Substitutions in an antibody Fv designed against dUTP diphosphatase

The target was dUTP diphosphatase, with this sequence: MIKIKLTHPDCMPKIGSEEAAGMDLRAFFGTNPNSDLRAIAPGKSLMIDTGVAMEIPQGWVGIVVPRSSLGKRKLMIANTAGVIDSDYRGTIKMNLFNYGSELQTLENFERLCQIVIVPHYSTHHFEIVDELEETVRGEGGFGSSGSK

The starting Fv, numbered sequentially along each chain, was: VH: DVQLQESGPSLVKPSQTLSLTCSVTGDVSKVKEVSWIRKFPGNRLEYMGFVDSKDETHYNPSLKSRISITRDTSKNQYYLDLNSVTTEDTATYYCANLRDGYWGQGTLVTVSA VL: DIVLTQSPATLSVTPGNSVSLSCRASQSVLFVIHWYQQKSHESPRLLIKYANILMSGIPSRFSGSGSGTDFTLSINSVETEDFGMYFCQQDLFDNDTFGGGTKLEIK

Predicted starting complex, target first:
């Protein structure tokens, strides 16, 4: 059970289905009358607070990625994905970048991104070796067409 | 304040399409999405789906092959189309803004031959 | 789908007495349970959001509690205007679901 703290009740995340891997996070611009909308001009970025803080378990990491609807609007997370460490207690934020040619508006509490909680393997658990075990794939990747 | 009002036929024959309109008046800028909910005889409520200000939709999986929810921003109207109705679709249909708890009065639609 | 089971199906009460209505979810919905009242020939009226947040204009005799899977709507000193149907709703998951309802009627 992961504990979640909300800045406002309407920051409550949404889950698409019982089988969904991610939990949708929303924009939070505040609760006053001028909090309804924000805009991102072409070529500009805006830091978005989701109003959600999480107690991610040790050994796990939160990966924040855009919902598919953002890509259709030519919006992306400026650093590609958010990496939320298990000891982070601040609200989850995302820096959205408008790589399109049109002004994009965001509504307060609009679902923008999702967080997926996954296990991770710490770098101090790595062993440096001279050789790796052979596999059928070997060094084949990216479709492996033409591999010998 | 916001007012929602459903309109459309009260009687529809089986296999036809049920078409309803939700008209939003008052402070229309507060309504960022409209959901459709129906209440069957026996008081069971069923969420049908929604459409938002970006024309994104969600439909109840049980209805997904038959339902379409659309809107016309210039008229502040939202539309429900339910195809291929049967007598089991007889219900009172509501449009609502669920976030703020605004519901229309509901309209009874009877599906019978 | 998340199944919400409301009990009892019917609750008879003398005005002035207090009652509690149960809503049980088939899996955790955190705190994302809303309570509605629906009187005959009226649309549903939102009473409580997020398990325990009383909506503006709703009498303070109404309250909500619970988390996870078990939720309760309490009415302290029922008044004659309180009789009708009560529904719980979850909207943590995209496909919102409603409970089967509890009919509150005069004893």
């Amino acid at each position: 059970m992961i504990k979640i703290k909300l800045t406002h009740p309407d920051c409550m995340p949404k889950i698409g289905s019982e089988e969904a891997a991610g939990m949708d996070l929303r924009a939070f611009f505040g609760t006053n009358p001028n909090s309804d909308l924000r805009a991102i001009a072409p070529g500009k970025s805006l830091m978005i607070d989701t109003g959600v803080a999480m107690e991610i378990p040790q050994g796990w990491v939160g990966i924040v990625v855009p919902r598919s609807s953002l890509g259709k609007r030519k919006l992306m997370i400026a650093n590609t994905a958010g990496v939320i460490d298990s000891d982070y207690r601040g609200t989850i934020k995302m820096n959205l970048f408008n790589y399109g040619s049109e002004l994009q508006t965001l509504e307060n509490f609009e679902r923008l991104c999702q967080i997926v909680i996954v296990p991770h393997y710490s770098t101090h658990h790595f062993e440096i070796v001279d050789e790796l075990e052979e596999t059928v794939r070997g060094e084949g990747g990216f479709g492996s067409s033409g591999s010998k | 304040d916001v007012q929602l009002q459903e309109s459309g036929p009260s009687l529809v024959k089986p296999s036809q399409t049920l078409s309803l309109t939700c008209s939003v008046t008052g402070d229309v800028s507060k309504v960022k999405e409209v959901s459709w909910i129906r209440k069957f005889p026996g008081n069971r409520l069923e969420y049908m789906g929604f459409v938002d200000s970006k024309d994104e939709t969600h439909y109840n999986p049980s209805l997904k092959s038959r339902i379409s929810i659309t809107r016309d921003t210039s008229k502040n109207q939202y539309y429900l189309d339910l195809n291929s109705v049967t007598t089991e679709d007889t219900a009172t249909y509501y449009c609502a803004n669920l976030r703020d708890g605004y519901w229309g009065q509901g309209t009874l639609v009877t599906v019978s031959a | 789908d998340i199944v919400l089971t409301q009990s009892p199906a019917t609750l008879s009460v003398t005005p002035g007495n207090s009652v509690s209505l149960s809503c049980r979810a088939s899996q955790s919905v955190l705190f994302v349970i809303h309570w509605y009242q629906q009187k005959s020939h009226e649309s549903p009226r939102l009473l409580i959001k997020y398990a325990n947040i009383l909506m503006s204009g709703i009498p303070s005799r109404f309250s909500g509690s619970g988390s996870g899977t078990d939720f309760t709507l309490s009415i302290n000193s029922v008044e004659t205007e309180d009789f009708g149907m009560y529904f719980c709703q979850q909207d943590l998951f995209d496909n919102d679901t409603f409970g089967g309802g509890t009919k509150l009627e005069i004893k």

None of these antibodies was made or tested, so every structure and binding effect is a prediction.

Consider heavy-chain K32R, in CDR-H1, where the lysine lay against target E107. Relative to the starting design, our first reference, predicted affinity was raised. The arginine kept that contact and added a salt bridge to target D36, while heavy-chain K54 gained one to E107. Arginine's longer reach probably let it serve both acidic residues. This variant became the reference.

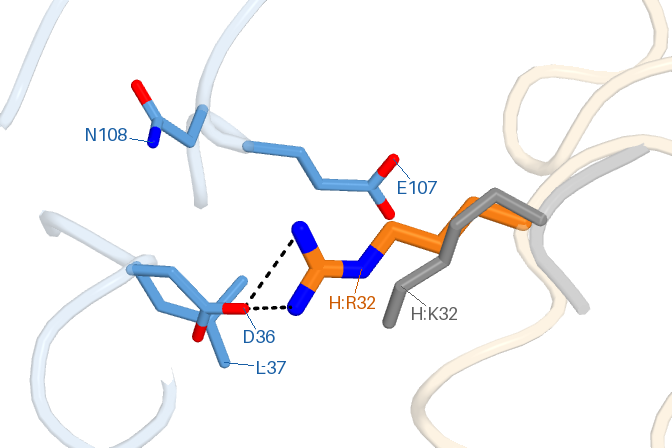
Heavy-chain K32R beside target D36 and E107, with the old side chain gray, the new one orange and the target's residues blue. Only one of the repeated predictions is pictured each time, with dashes for its possible hydrogen bonds; the description keeps to bonds found in a majority of the models.

Light-chain D94S, in CDR-L3, replaced an aspartate that touched target K14 and G16, paired with R111 and made a backbone hydrogen bond to I15. Under this variant, the modelled interaction was essentially unaffected. Serine lost the salt bridge but kept the I15 bond and added one to the G16 backbone, perhaps a fair exchange. The reference stood.

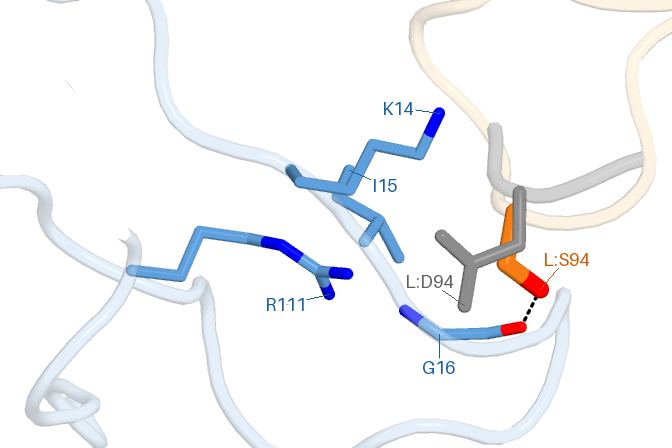
Light-chain D94S with target K14, I15, G16 and R111.

Heavy-chain K54H came together with light-chain F31D and D96E. In CDR-H2, the lysine had paired with target E107 but pressed against the like-charged R73. Light-chain F31 had no lasting contact, and D96 bridged to target K14. Scoring the three suggested better binding. Histidine hydrogen-bonded to target R73 and E110, light-chain D31 grazed target M12, and light-chain E96 kept the K14 bridge, now joined by light-chain D91. Relief of repulsion and firmer charge pairing were both plausible reasons. All three entered the reference.

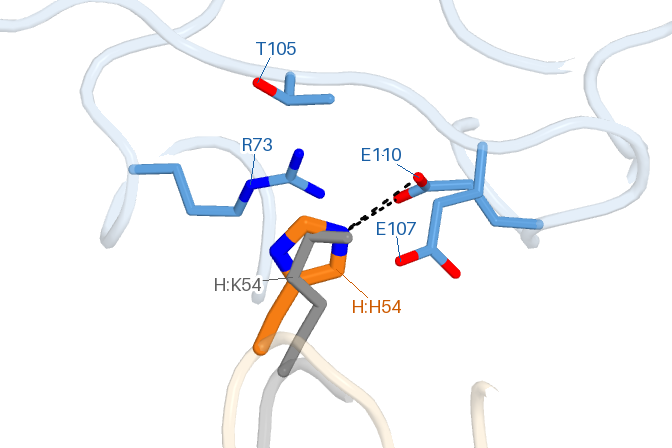
Heavy-chain K54H with target R73, E107 and E110.

Now take light-chain V32W, in CDR-L1, where valine rested on target M12. Predicted affinity fell far below that of the reference. No reliable bound arrangement emerged, so we could only suspect that the indole ring was too large for the space. Valine stayed.

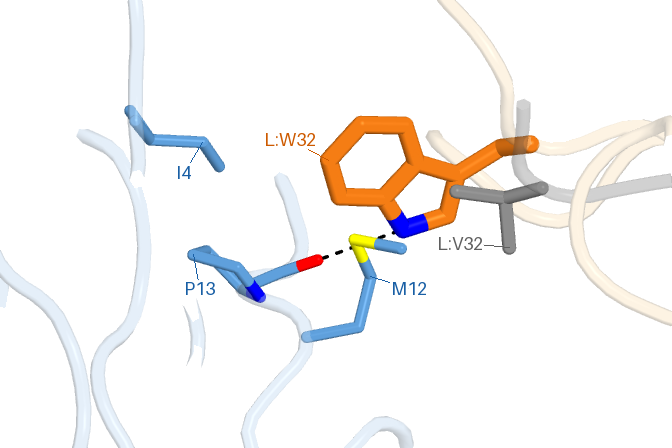
Light-chain V32W near target I4, M12 and P13.

The next variant combined light-chain Y50I, D91E and E96Q. The CDR-L2 tyrosine had covered target P9, D10 and M12 and hydrogen-bonded to D10, while both acids paired with target K14. Under these substitutions, the modelled interaction was disfavoured. Isoleucine reached only P9, and the other two barely met K14. Either loss could have been responsible, and we kept the reference.

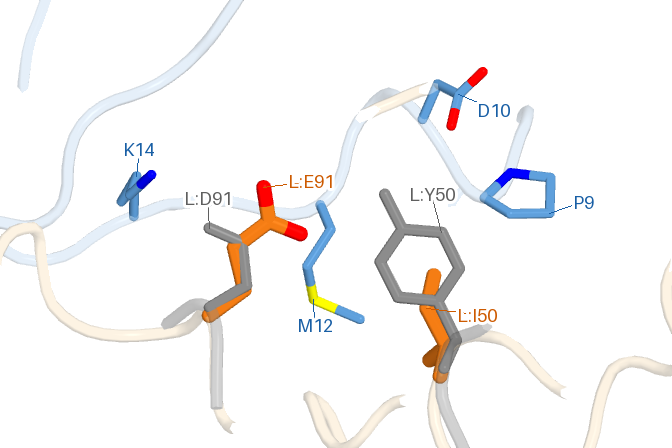
Light-chain Y50I and D91E with target P9, D10, M12 and K14.

Light-chain D94E lengthened the acid that paired with target R111 beside the K14 to G16 loop. Scoring it suggested much the same binding. Glutamate preserved the salt bridge and the I15 backbone bond, but left K14 and approached the like-charged target D24. The extra reach apparently bought nothing, and aspartate remained.

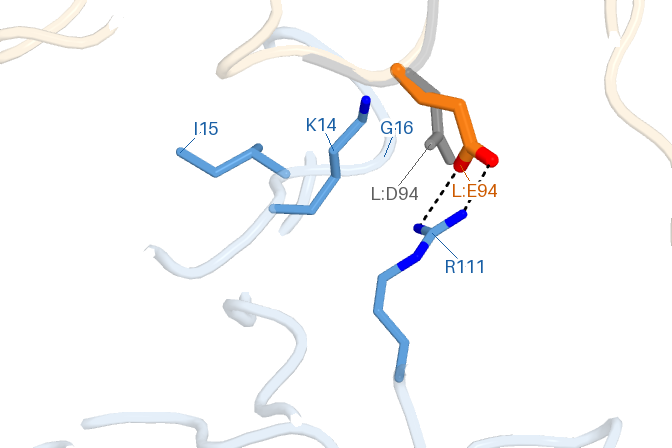
Light-chain D94E with target K14, I15, G16 and R111.

Consider light-chain D31K, a charge reversal at a CDR-L1 residue that only brushed target M12. Predicted affinity was neither clearly raised nor lowered. Lysine found no stable partner, suggesting that charge mattered little at this edge of the interface. The reference was unchanged.

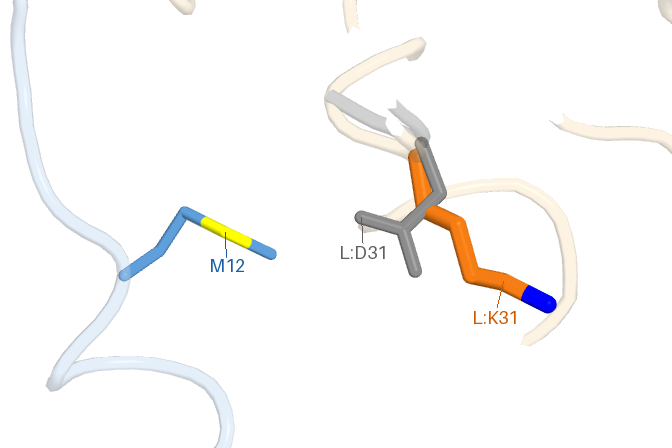
Light-chain D31K near target M12.

Heavy-chain S53Y and H54Y were then combined with light-chain F93L. The serine had hydrogen-bonded to target E107, the histidine to R73 and E110, and the phenylalanine had lain across I15, S17 and E18. Under this variant, the modelled interaction was strongly disfavoured, and the antibody could not be placed with confidence. Two adjacent tyrosines might have crowded CDR-H2, but the loss of the light-chain ring could also have counted. None was kept.

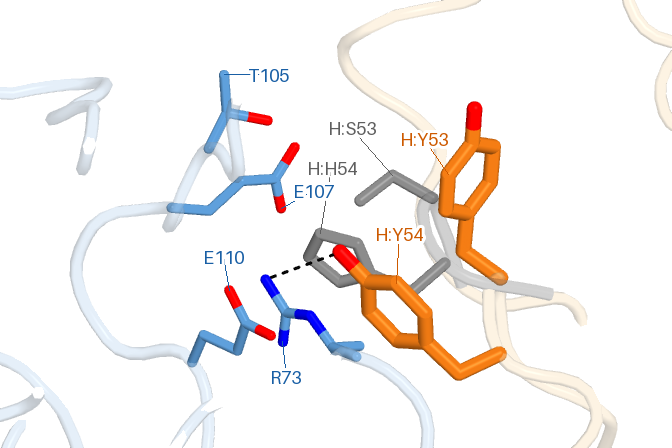
Heavy-chain S53Y and H54Y with target R73, T105, E107 and E110.

Light-chain V32A shortened the side chain resting on target M12. Scoring this substitution suggested better binding. Alanine still touched the methionine, and light-chain L30 and L92 now closed on it too, although light-chain D91 lost its salt bridge to target K14. A smaller residue seemingly let M12 settle among its hydrophobic neighbours, which also fitted the tryptophan result. This became the reference.

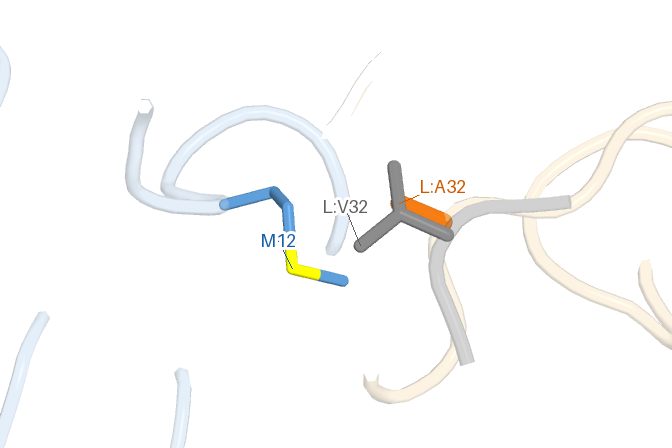
Light-chain V32A with target M12.

With light-chain D94W, we returned to the aspartate that lay along target K14 to G16 and paired with R111. Relative to the reference, predicted affinity was lowered. Tryptophan kept the backbone bond and leaned on K14, G16 and R111, while heavy-chain E56 picked up a salt bridge to R111. Since serine had been tolerated, bulk was a likelier problem than lost charge alone. Aspartate was retained.

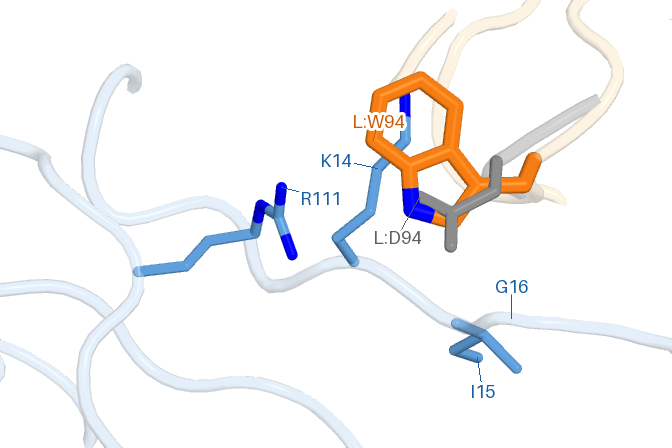
Light-chain D94W with target K14, I15, G16 and R111.

Light-chain Y50L replaced, by itself, the tyrosine spanning target P9, D10 and M12. Under this variant, the modelled interaction was heavily disfavoured. Leucine still met P9 and M12 but lost all contact with D10, and light-chain L92 came away from M12. Hydrophobic contact evidently could not stand in for a flat ring carrying a hydrogen-bonding hydroxyl. We kept the tyrosine.

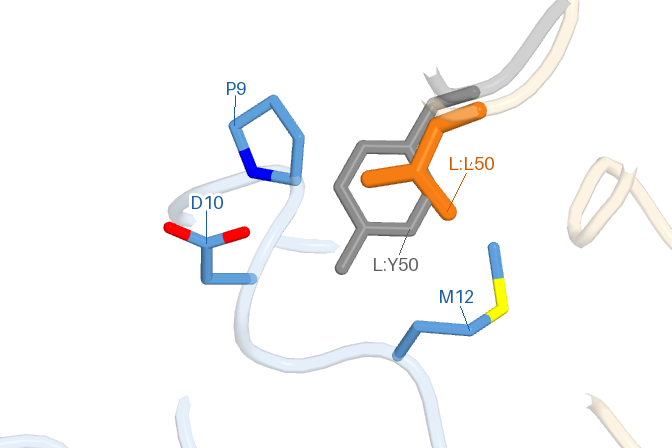
Light-chain Y50L with target P9, D10 and M12.

Heavy-chain R32Y was tried with light-chain D31I and E96P. The arginine had engaged target D36 and E107, the aspartate had skimmed M12, and the glutamate had paired with K14. Scoring the combination suggested much poorer binding, with no trustworthy model of the complex. Two salt-bridging residues were gone, and proline might have distorted CDR-L3, but these effects could not be separated. The reference stood.

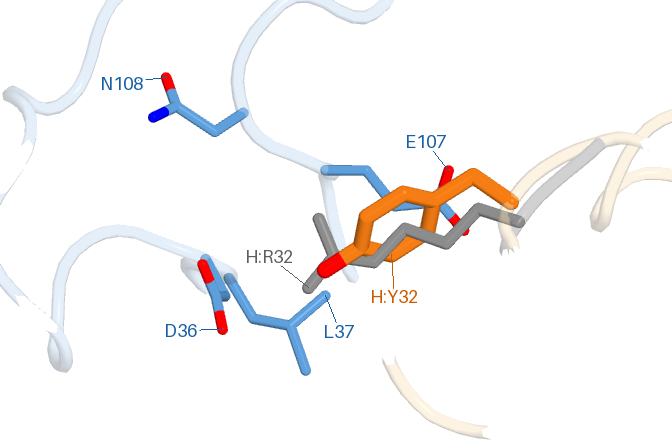
Heavy-chain R32Y near target D36, L37, E107 and N108.

Consider heavy-chain R32K and R99I together with light-chain I53V. Heavy-chain R32 held target D36 and E107. Heavy-chain R99, in CDR-H3, by now paired with target D10, though close to the like-charged R26, and light-chain I53 rested on target P9. Predicted affinity was sharply lowered. Lysine scarcely reached E107, the other two had no persistent contacts, and light-chain L92 left target M12. The lost salt bridges probably outweighed any relief near R26, and all three substitutions were dropped.

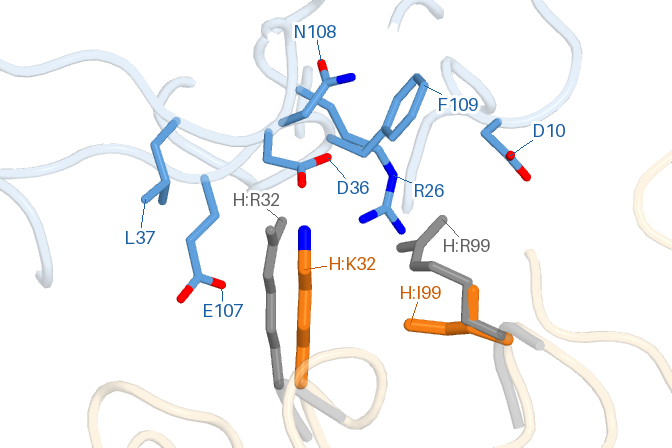
Heavy-chain R32K and R99I with target D10, R26, D36 and E107.

Heavy-chain H54K restored the original lysine where histidine lay against target R73 and hydrogen-bonded to E110. Under this variant, the modelled interaction was strongly disfavoured. The antibody bound in a different arrangement, with the lysine making no steady contact. Repulsion from R73 might have contributed, but earlier designs had held their position with lysine here, so the contacts did not explain so large a change. Histidine stayed, with some support for its part in the earlier triple substitution.

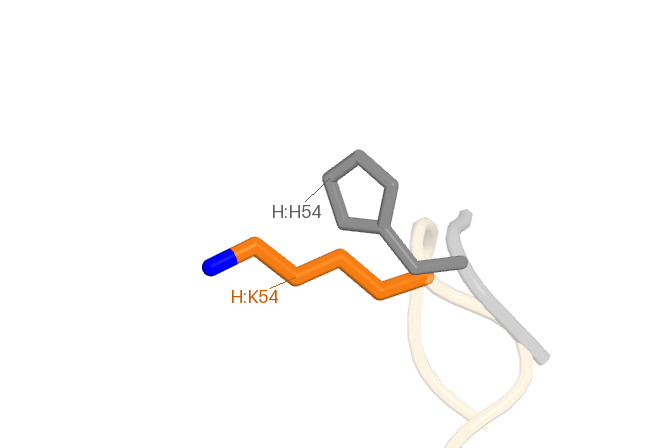
Heavy-chain H54K, with the old binder laid onto the new pose and no target residue close enough to draw.

Heavy-chain S53K was combined with light-chain Y50F and D94H. These removed, respectively, the hydrogen bond donors to target E107 and D10 and the acid paired with R111. Scoring them suggested far poorer binding. The antibody shifted, with phenylalanine on target S35 and R38, histidine by T31 and P33, and lysine unengaged. Losing several polar anchors at once might have released it, so this did not isolate the tyrosine's hydroxyl. The reference was retained.

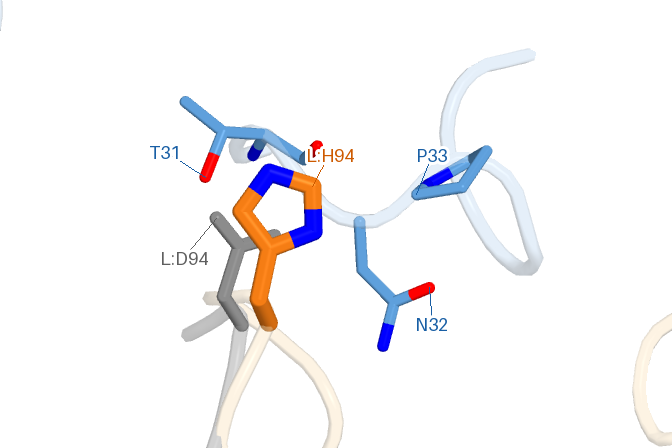
Light-chain D94H near target T31, N32 and P33, with the old binder laid onto the new pose.

Take light-chain Y50M, at the tyrosine that covered target P9, D10 and M12 and hydrogen-bonded to D10. Relative to the reference, predicted affinity was greatly lowered. Like leucine, methionine kept P9 and M12 but abandoned D10. Heavy-chain R32 also lost its bridge to target D36, and added packing by heavy-chain H54 and R99 did not compensate. Again, the ring and its hydroxyl seemed to be what was missing, and tyrosine remained.

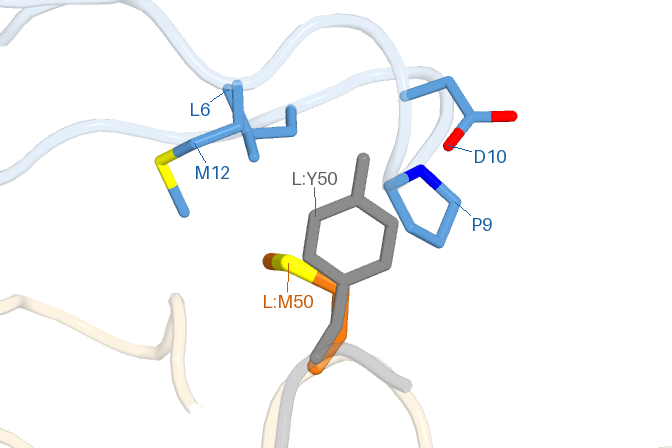
Light-chain Y50M with target L6, P9, D10 and M12.

The best design therefore carried heavy-chain K32R and K54H with light-chain F31D, V32A and D96E. It had a confidently modelled interface and was predicted to bind far better than the start.

Its sequence was: VH: DVQLQESGPSLVKPSQTLSLTCSVTGDVSKVREVSWIRKFPGNRLEYMGFVDSHDETHYNPSLKSRISITRDTSKNQYYLDLNSVTTEDTATYYCANLRDGYWGQGTLVTVSA VL: DIVLTQSPATLSVTPGNSVSLSCRASQSVLDAIHWYQQKSHESPRLLIKYANILMSGIPSRFSGSGSGTDFTLSINSVETEDFGMYFCQQDLFDNETFGGGTKLEIK

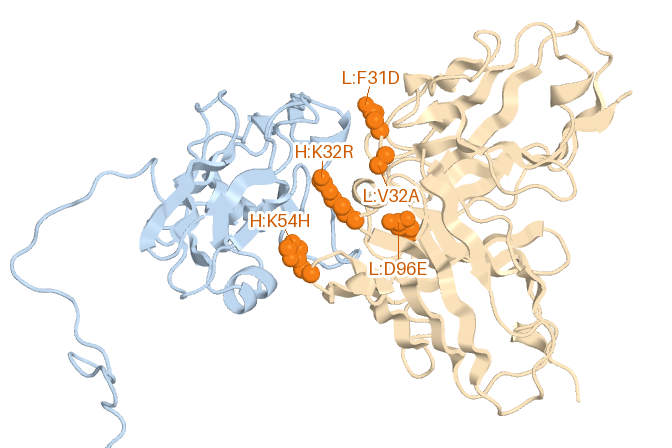
The final complex, with the target pale blue, the binder pale orange and the side chains that differ from the start shown as orange spheres.

So what did this target want? Around target P9, D10 and M12, the predictions favoured tyrosine at light-chain 50 and a small residue at light-chain 32, leaving room for light-chain L30 and L92 to meet the methionine. On the heavy chain, they favoured arginine at 32 for target D36 and E107, and histidine at 54 between target R73 and E110.

The favoured design also paired light-chain K49 and heavy-chain R99 with target D10, and light-chain E96 with target K14. Heavy-chain S53 hydrogen-bonded to target E107, and light-chain F93 covered target I15, though none of these positions was varied alone. Light-chain 94 accepted serine or either acid while holding the target I15 backbone, and light-chain 31 accepted either charge. The predictions argued against tryptophan at light-chain 32 or 94, non-aromatic hydrophobic residues at light-chain 50, lysine at heavy-chain 54, and removing several polar anchors together.